# Mutating a minibinder against an archaeal PRC-barrel domain

This site poses a mixed chemical problem: its strands and loops place hydrophobic side chains beside charged groups and backbone atoms. A binder has to cover the greasy surface without leaving buried polar groups short of partners. The target is a PRC-barrel domain-containing protein from Candidatus Altarchaeales, possibly just one domain of it.

Target sequence: MTKYEIGRQIGNRKVITTSGEPVGQLYDLEMETNGKLNSLVILPDVNTKATFPKDDKGRFVIPYSMVNAIGQYIVIKA

Starting 85-residue minibinder: DEIVLASMPMAEADEFIAGLESPEKRAAAQEAIDYIREELGLKPQFILMHIRDDKKNNVIDVNIITYQRDENGKSLSMFEFRIPR

Predicted complex (target, then binder):
């Protein structure tokens, strides 16, 4: 038995607000060529009450500065 | 310093990790990056790294999102490592 848990790949990470409200699933990242992350692109959940700026495909575009935590969920300030 | 959240090109990961103040976070993040690169054989262009010292459970929790975009589209993969302190 190893002294640590080996990393596991998990599916698309779910996005919630700090109050636990569902937002959607992480779909894409908008990054500069130097690796600077500008925004998360999120497929909205069908029953989300959240409102954020949308791209022309109806996806939420959320500034990186709104990310509070990454774990089992991606948590954004709302 | 409980939480580290940073994005970078994969090529800069080793230098970024070496600059972390916490020895436990350095060791855990390096183990995670080495696993992705060496054991999984992945060469993403960019990573988003979240490191948390989970003192309650005596582990360093490292979450890495790998990212690559080319003419065929985008590819994201998400990995969690829970590494004993």
């Amino acid at each position: 038995m190893t002294k640590y848990e080996i990393g596991r790949q998990i599916g698309n990470r779910k996005v919630i607000t700090t109050s636990g409200e569902p937002v959607g699933q992480l779909y894409d990242l908008e990054m500069e060529t130097n690796g600077k992350l500008n925004s998360l692109v999120i497929l909205p959940d069908v029953n989300t009450k959240a409102t954020f700026p949308k791209d022309d495909k109806g996806r939420f575009v959320i500034p990186y500065s709104m990310v509070n935590a990454i774990g089992q969920y991606i948590v954004i300030k709302a | 310093d409980e939480i580290v959240l940073a994005s970078m090109p994969m090529a800069e990961a080793d230098e970024f990790i070496a600059g972390l103040e916490s020895p436990e976070k350095r060791a855990a993040a390096q183990e995670a990056i080495d696993y992705i690169r060496e054991e999984l054989g992945l060469k993403p262009q960019f990573i988003l790294m979240h490191i948390r010292d989970d003192k309650k459970n005596n582990v360093i929790d490292v979450n890495i999102i790998t990212y690559q975009r080319d003419e065929n589209g985008k590819s994201l993969s998400m990995f969690e490592f829970r590494i004993p302190r």

However plausible they look, all structures and binding effects here are computed predictions, not measurements. Each trial mutates the best design so far, and mutations carry forward only where stated.

## Trial 1: P84M

P84M, near the end of binder strand 4, reduces predicted binding. The proline only grazes target Lys3, and the variant cannot be placed reliably on the target. So faint a contact does not explain the loss.

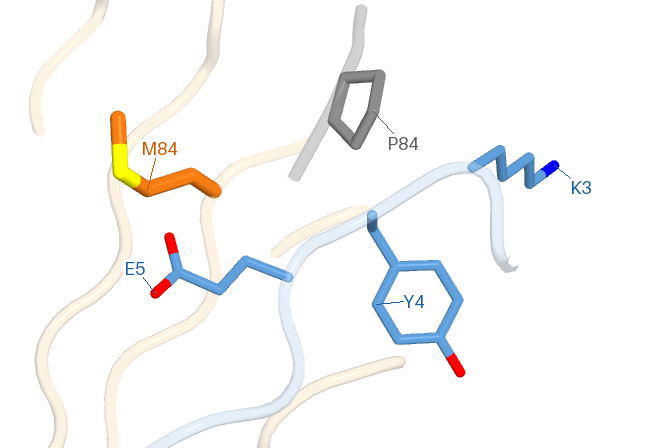
P84M near target Lys3, Tyr4 and Glu5, with the variant laid onto the earlier pose (old side chain gray, new one orange, target residues blue). These views use one predicted model apiece and draw its polar contacts as dashes; the text goes by what most predictions agree on, which may be fewer bonds.

## Trial 2: N63L

With N63L in strand 3, computed binding goes down. Binder Asn63 rests against target Ile70, which might seem a natural partner for leucine, yet the variant has no dependable binding geometry. The polar amide may matter despite its greasy neighbor.

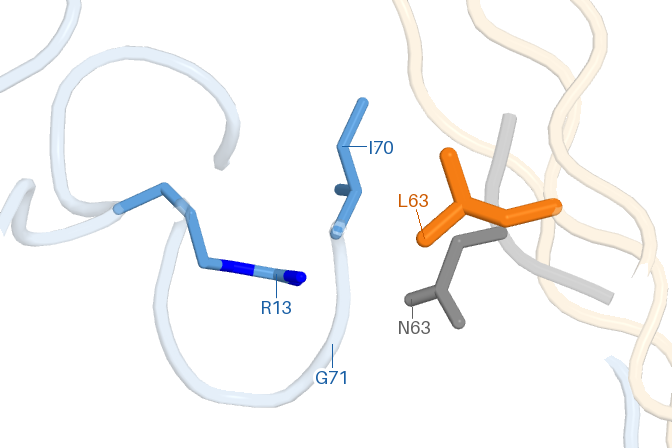
N63L beside target Arg13, Ile70 and Gly71.

## Trial 3: N63S and L76P

Combining N63S with L76P gives a large predicted loss. Binder Asn63 meets target Ile70, while Leu76 in binder strand 4 covers target Leu26, Asp28 and Leu29. No convincing complex emerges once both change. Proline lacks a backbone NH and could distort the strand, but the serine may share the blame.

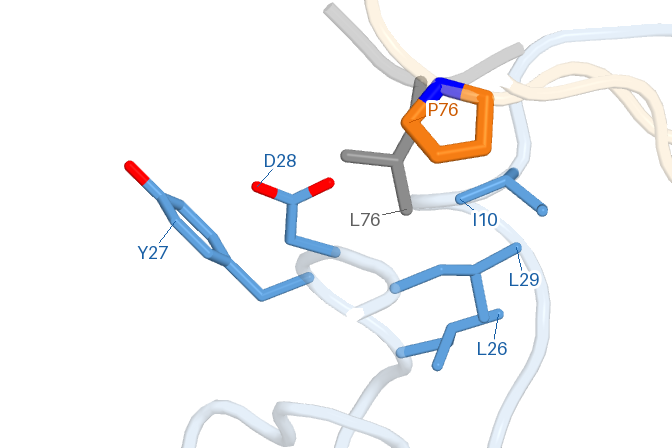
L76P with target Ile10 and Leu26 through Leu29.

## Trial 4: H50T and K74E

The pair H50T and K74E is predicted to be very damaging. His50 in binder strand 2 hydrogen-bonds to the backbone of target Ile70. Lys74 in binder strand 4 does likewise with target Tyr27 and lies against Asp28. The variant's placement is uncertain. Threonine may be too short, and glutamate may repel target Asp28, though the effects cannot be separated.

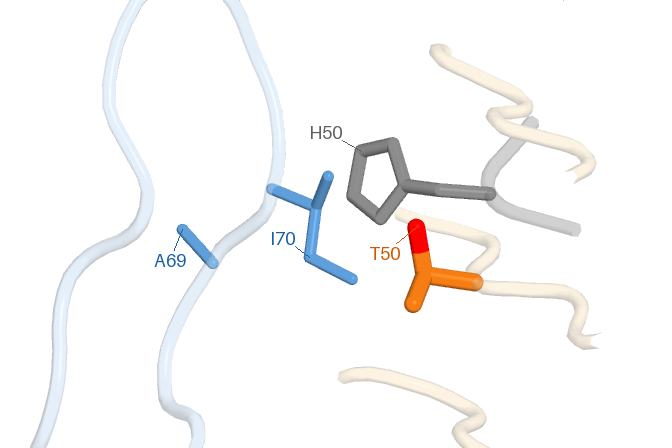
H50T next to target Ala69 and Ile70.

## Trial 5: L76M

L76M improves predicted binding and is carried forward. Methionine touches the same target residues as leucine did, Leu26, Asp28 and Leu29, and binder Phe79 gains a contact with target Arg8. A flexible, unbranched side chain probably adapts better to this stretch while staying hydrophobic.

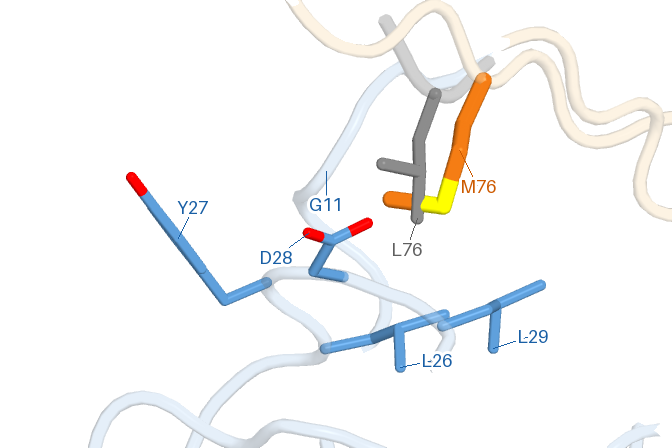
L76M with target Gly11 and Leu26 through Leu29.

## Trial 6: Y67M

Y67M in strand 3 brings a predicted loss. The tyrosine hydrogen-bonds to target Asp28 and the Leu29 backbone, and also leans on Leu29. Methionine contacts target Leu29 and Met31 but makes neither bond, suggesting that hydrophobic contact alone is not enough here.

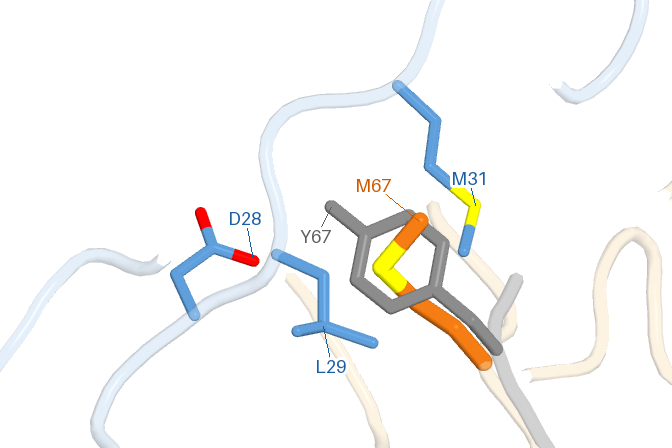
Y67M facing target Asp28, Leu29 and Met31.

## Trial 7: M76T

Computed binding goes down sharply with M76T. Methionine spans target Leu26, Asp28 and Leu29, whereas the threonine variant has no well-defined bound position. A short, polar side chain branching close to the backbone probably cannot cover the same surface.

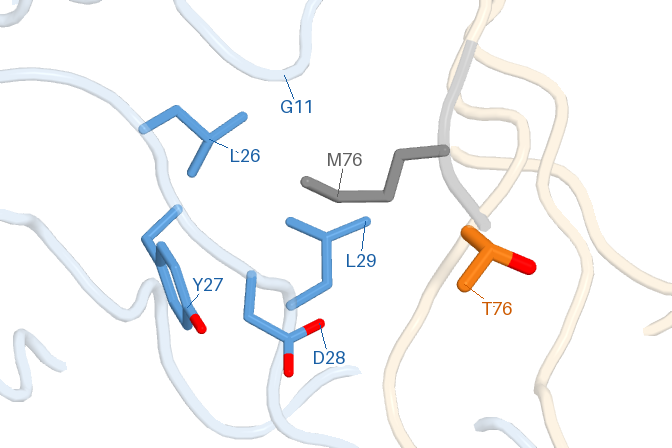
M76T near target Gly11 and Leu26 through Leu29.

## Trial 8: H50Y and Y67I

Together, H50Y and Y67I reduce predicted binding. Binder Tyr50 still lies against target Ala69 and Ile70 but lacks histidine's bond to the Ile70 backbone. Binder Ile67 touches target Met31 and gives up the bonds to Asp28 and Leu29. New contacts from binder Ile65 to target Ile10 and Leu29 apparently do not compensate, and either mutation could be responsible.

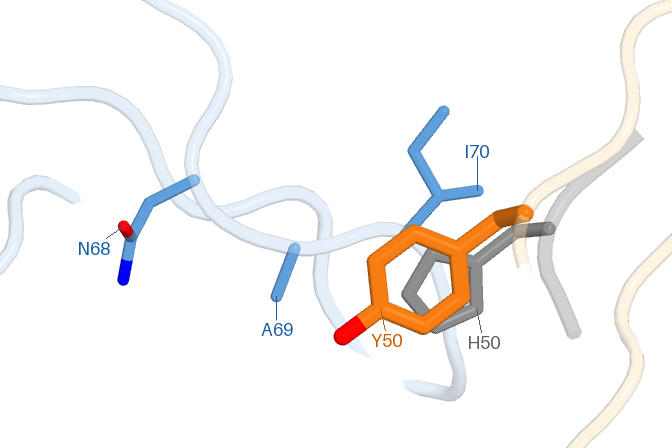
H50Y alongside target Asn68, Ala69 and Ile70.

## Trial 9: Y67F

Y67F, which removes only a hydroxyl, is predicted to be damaging. The ring sits against target Leu29 and Met31, but tyrosine's hydrogen bonds are gone. Nearby contacts rearrange, with binder Arg69 now bonding to the target's Leu29 backbone. This is the cleanest evidence that the hydroxyl itself contributes.

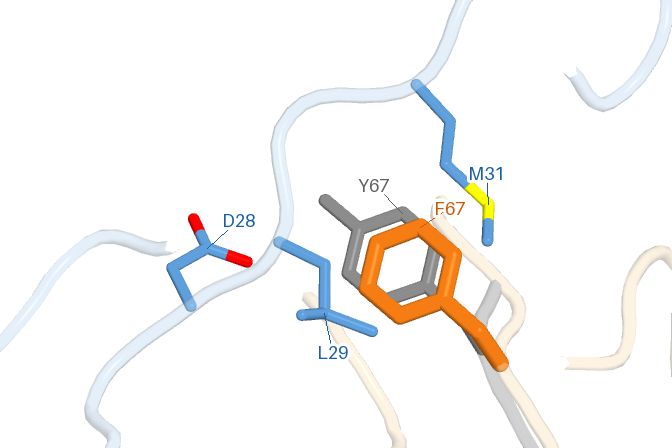
Y67F beside target Asp28, Leu29 and Met31.

## Trial 10: S7D and Y67I

Predicted binding is reduced when S7D accompanies Y67I. Ser7 in binder strand 1 hydrogen-bonds to the backbone of target Gly35 and Leu37, whereas aspartate, normally unable to donate such bonds, merely touches Leu37. Binder Ile67 again lacks tyrosine's polar contacts, so the cost of aspartate alone is unknown.

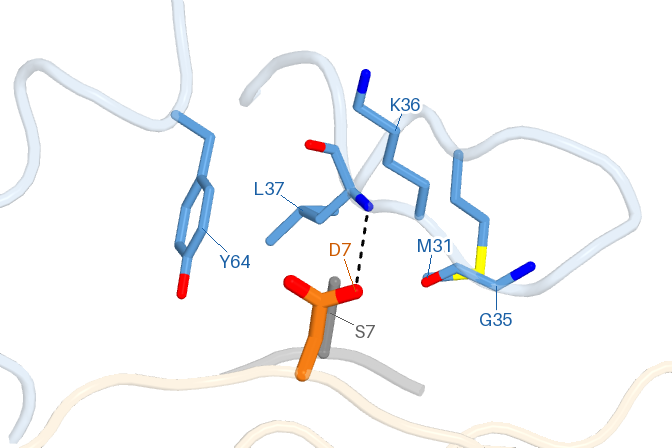
S7D among target Met31, Gly35, Lys36, Leu37 and Tyr64.

## Trial 11: R69L and M76V

R69L with M76V produces a large predicted loss. Leucine cannot form the salt bridge from Arg69, in binder strand 3, to target Asp28. Valine, shaped like threonine, has less reach than methionine toward target Leu26 and Leu29. Both are plausible causes, but there is no trustworthy model of the complex to inspect.

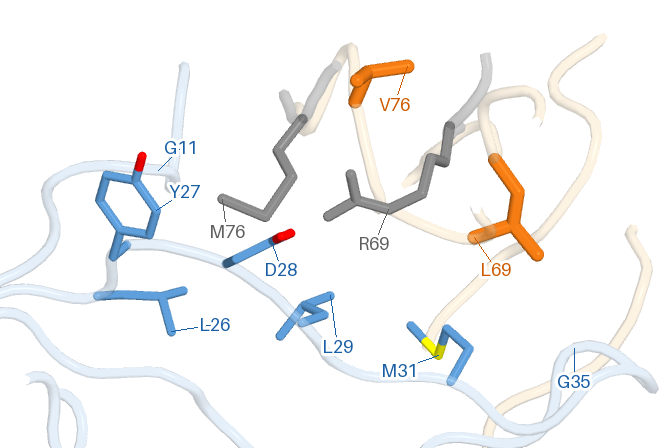
M76V and R69L with target residues including Leu26, Asp28, Leu29 and Met31.

## Trial 12: R69W

R69W lowers computed binding. Arginine's salt bridge to target Asp28 disappears, and tryptophan finds no lasting contact. Binder Lys74 pairs with that aspartate instead, while losing its packing against target Tyr27, so it appears to be an incomplete substitute.

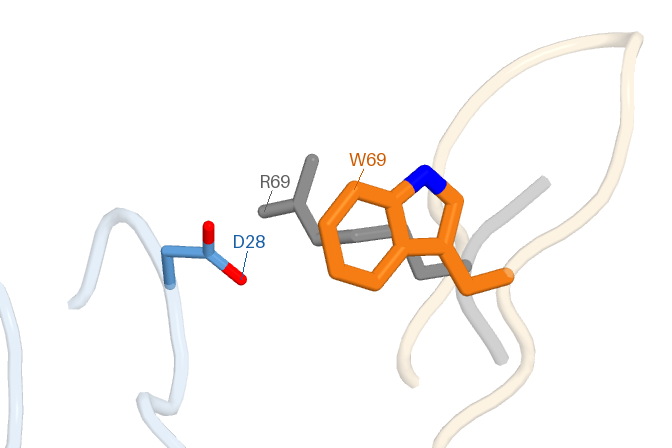
R69W near target Asp28.

## Trial 13: R82M

R82M in strand 4 leaves predicted binding essentially unchanged and is not kept. In the best design so far, the arginine only brushes target Tyr4 and Glu5, and methionine makes no consistent contact. Neither side chain seems to contribute much.

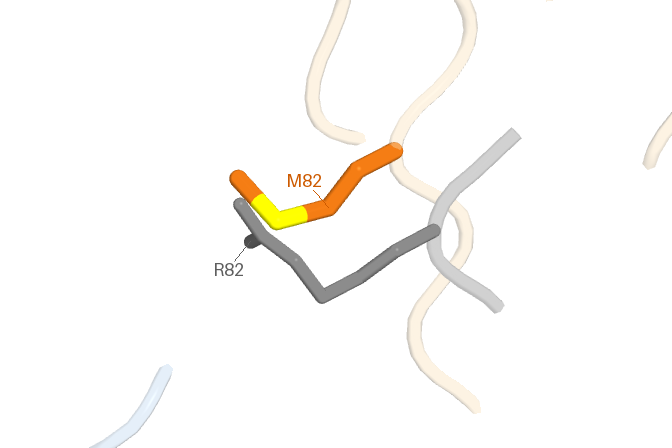
R82M, with no target residue close enough to be drawn.

## Trial 14: F46Y

F46Y in strand 2 is predicted to be tolerated, with no clear gain, so phenylalanine stays. Both rings cover target Met31, Thr33 and Gly35, and tyrosine adds a hydrogen bond to the Thr33 backbone. That bond may only repay the cost of taking the hydroxyl out of water.

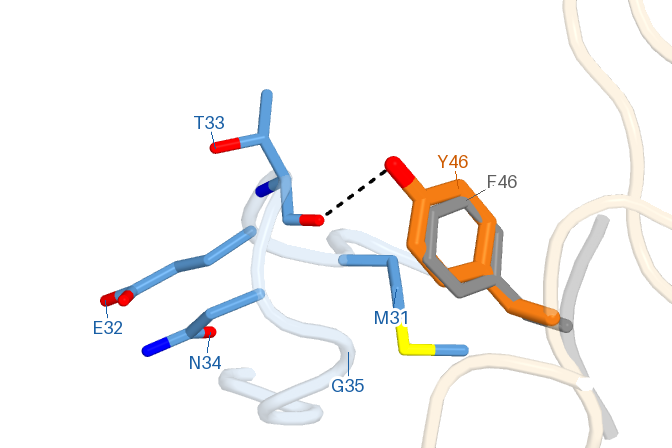
F46Y along target Met31 through Gly35.

## Trial 15: F81N

With F81N in strand 4, predicted binding is greatly reduced. Phenylalanine nestles against target Tyr4 and Ile6, while asparagine scarcely reaches Tyr4. Binder Lys74 also loses its bond to the target's Tyr27 backbone. This patch probably needs a broad nonpolar partner, which a small amide cannot be.

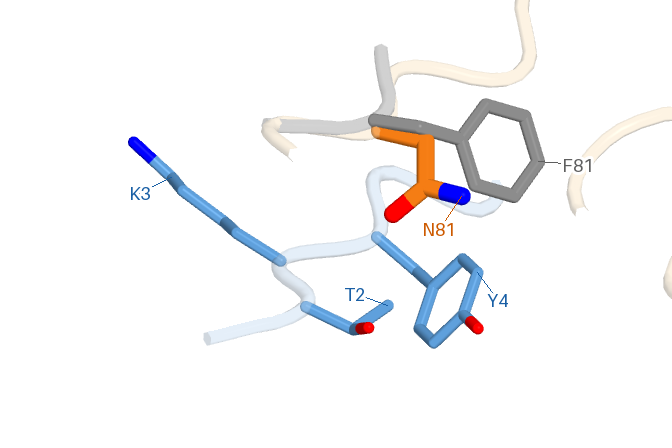
F81N near target Thr2, Lys3 and Tyr4, with the old binder laid onto the new pose.

## Trial 16: N63T

N63T results in a predicted loss. In the best design so far, binder Asn63 both contacts target Ile70 and hydrogen-bonds to its backbone, while threonine hardly meets it. Taken with N63L, this suggests that the position needs reach and polarity together.

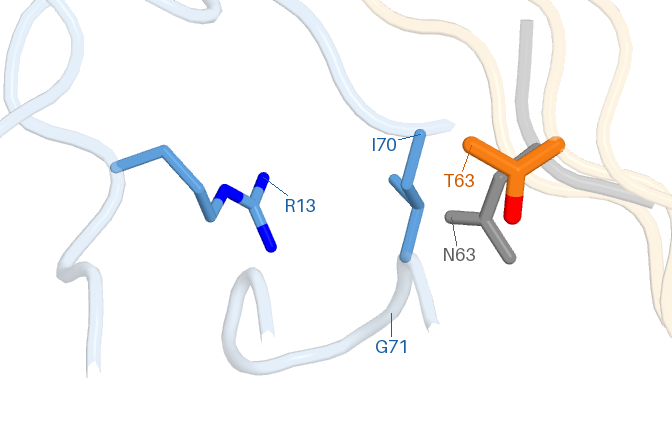
N63T with target Arg13, Ile70 and Gly71.

## Trial 17: M8E

After M8E in strand 1, computed binding goes down. Methionine only skims target Gly35, and glutamate gains a salt bridge to target Lys36. However, binder Phe46 and Leu48 lose contact with target Thr33 and Tyr64, respectively. The ion pair may be worth less than the lost packing.

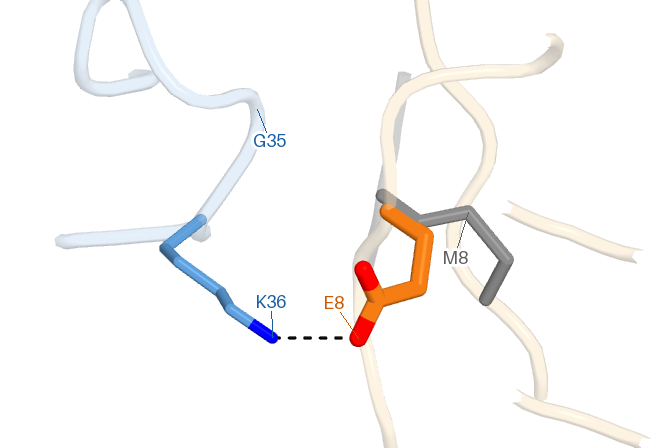
M8E beside target Gly35 and Lys36.

## Trial 18: S7W

S7W is predicted to be advantageous and joins L76M in the best design so far. Like serine, tryptophan hydrogen-bonds to the backbone of target Gly35. It gives up the bond to target Leu37 but now lies against Leu29, Met31 and Leu37. Its large ring offers hydrophobic surface along with an NH donor, which likely outweighs the contacts lost by binder Leu5 and Pro9.

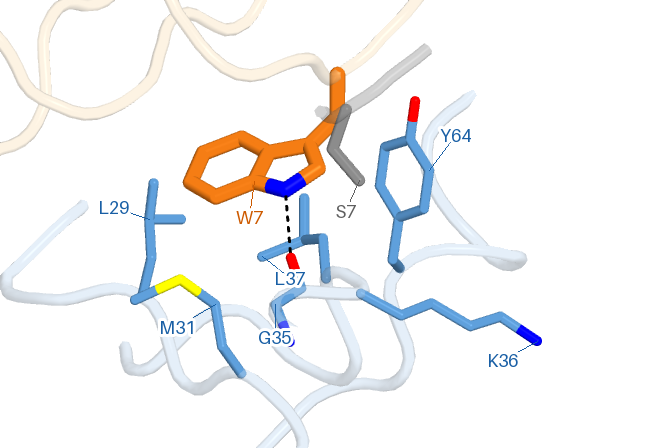
S7W among target Leu29, Met31, Gly35, Lys36, Leu37 and Tyr64.

## Trial 19: H50N and R82Y

Pairing H50N with R82Y gives a predicted gain, and both are kept. Binder Asn50 preserves histidine's hydrogen bond and contact with target Ile70, though it no longer touches Ala69. Binder Tyr82 rests on target Glu5, whereas the arginine had only a glancing contact with Lys3. Neither mutation is tested alone, so the credit belongs to the pair.

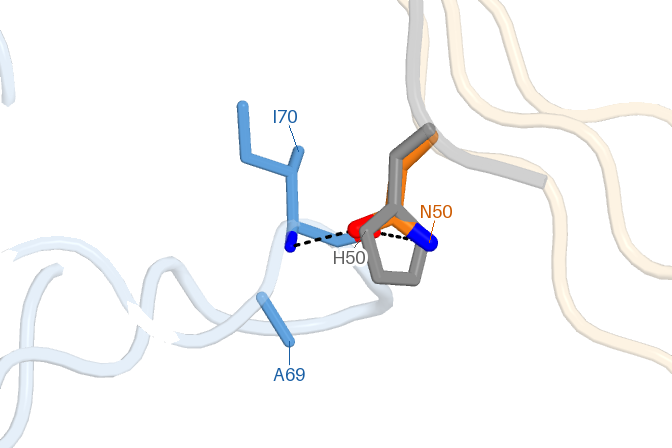
H50N next to target Ala69 and Ile70.

## The design with S7W, H50N, L76M and R82Y

The overall best design carries these four mutations. Its predicted binding is greatly improved over the start, and its interface is modelled with confidence.

Final sequence: DEIVLAWMPMAEADEFIAGLESPEKRAAAQEAIDYIREELGLKPQFILMNIRDDKKNNVIDVNIITYQRDENGKSMSMFEFYIPR

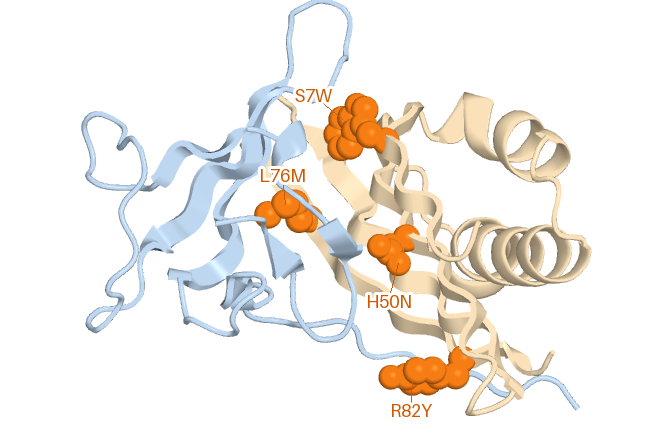
The whole final complex, with the target pale blue, the binder pale orange and side chains that differ from the start as orange spheres.

## What this target wants from a binder

The predictions favor substantial hydrophobic side chains at three binder positions: tryptophan at 7 against target Leu29, Met31 and Leu37, methionine at 76 over target Leu26 and Leu29, and phenylalanine at 81 on target Tyr4 and Ile6. Binder Leu5 and Leu48 cover target Tyr64 and Ile70 but are untested.

They also favor precise polar partners. Binder Tyr67 bonds to target Asp28 and the Leu29 backbone, and binder Arg69 supplies a positive charge for that aspartate. Asparagines at binder positions 50 and 63 flank target Ile70, bonding in the final model to its backbone and to target Arg13, respectively.

The computed results argue against short, branched side chains at binder position 76, a small polar one at 81, leucine or threonine at 63, and removal of the hydroxyl at 67 or the charge at 69. Binder Met8 and Pro84 also fare better than the replacements tried, and an extra hydrogen bond or salt bridge does not by itself ensure a predicted gain.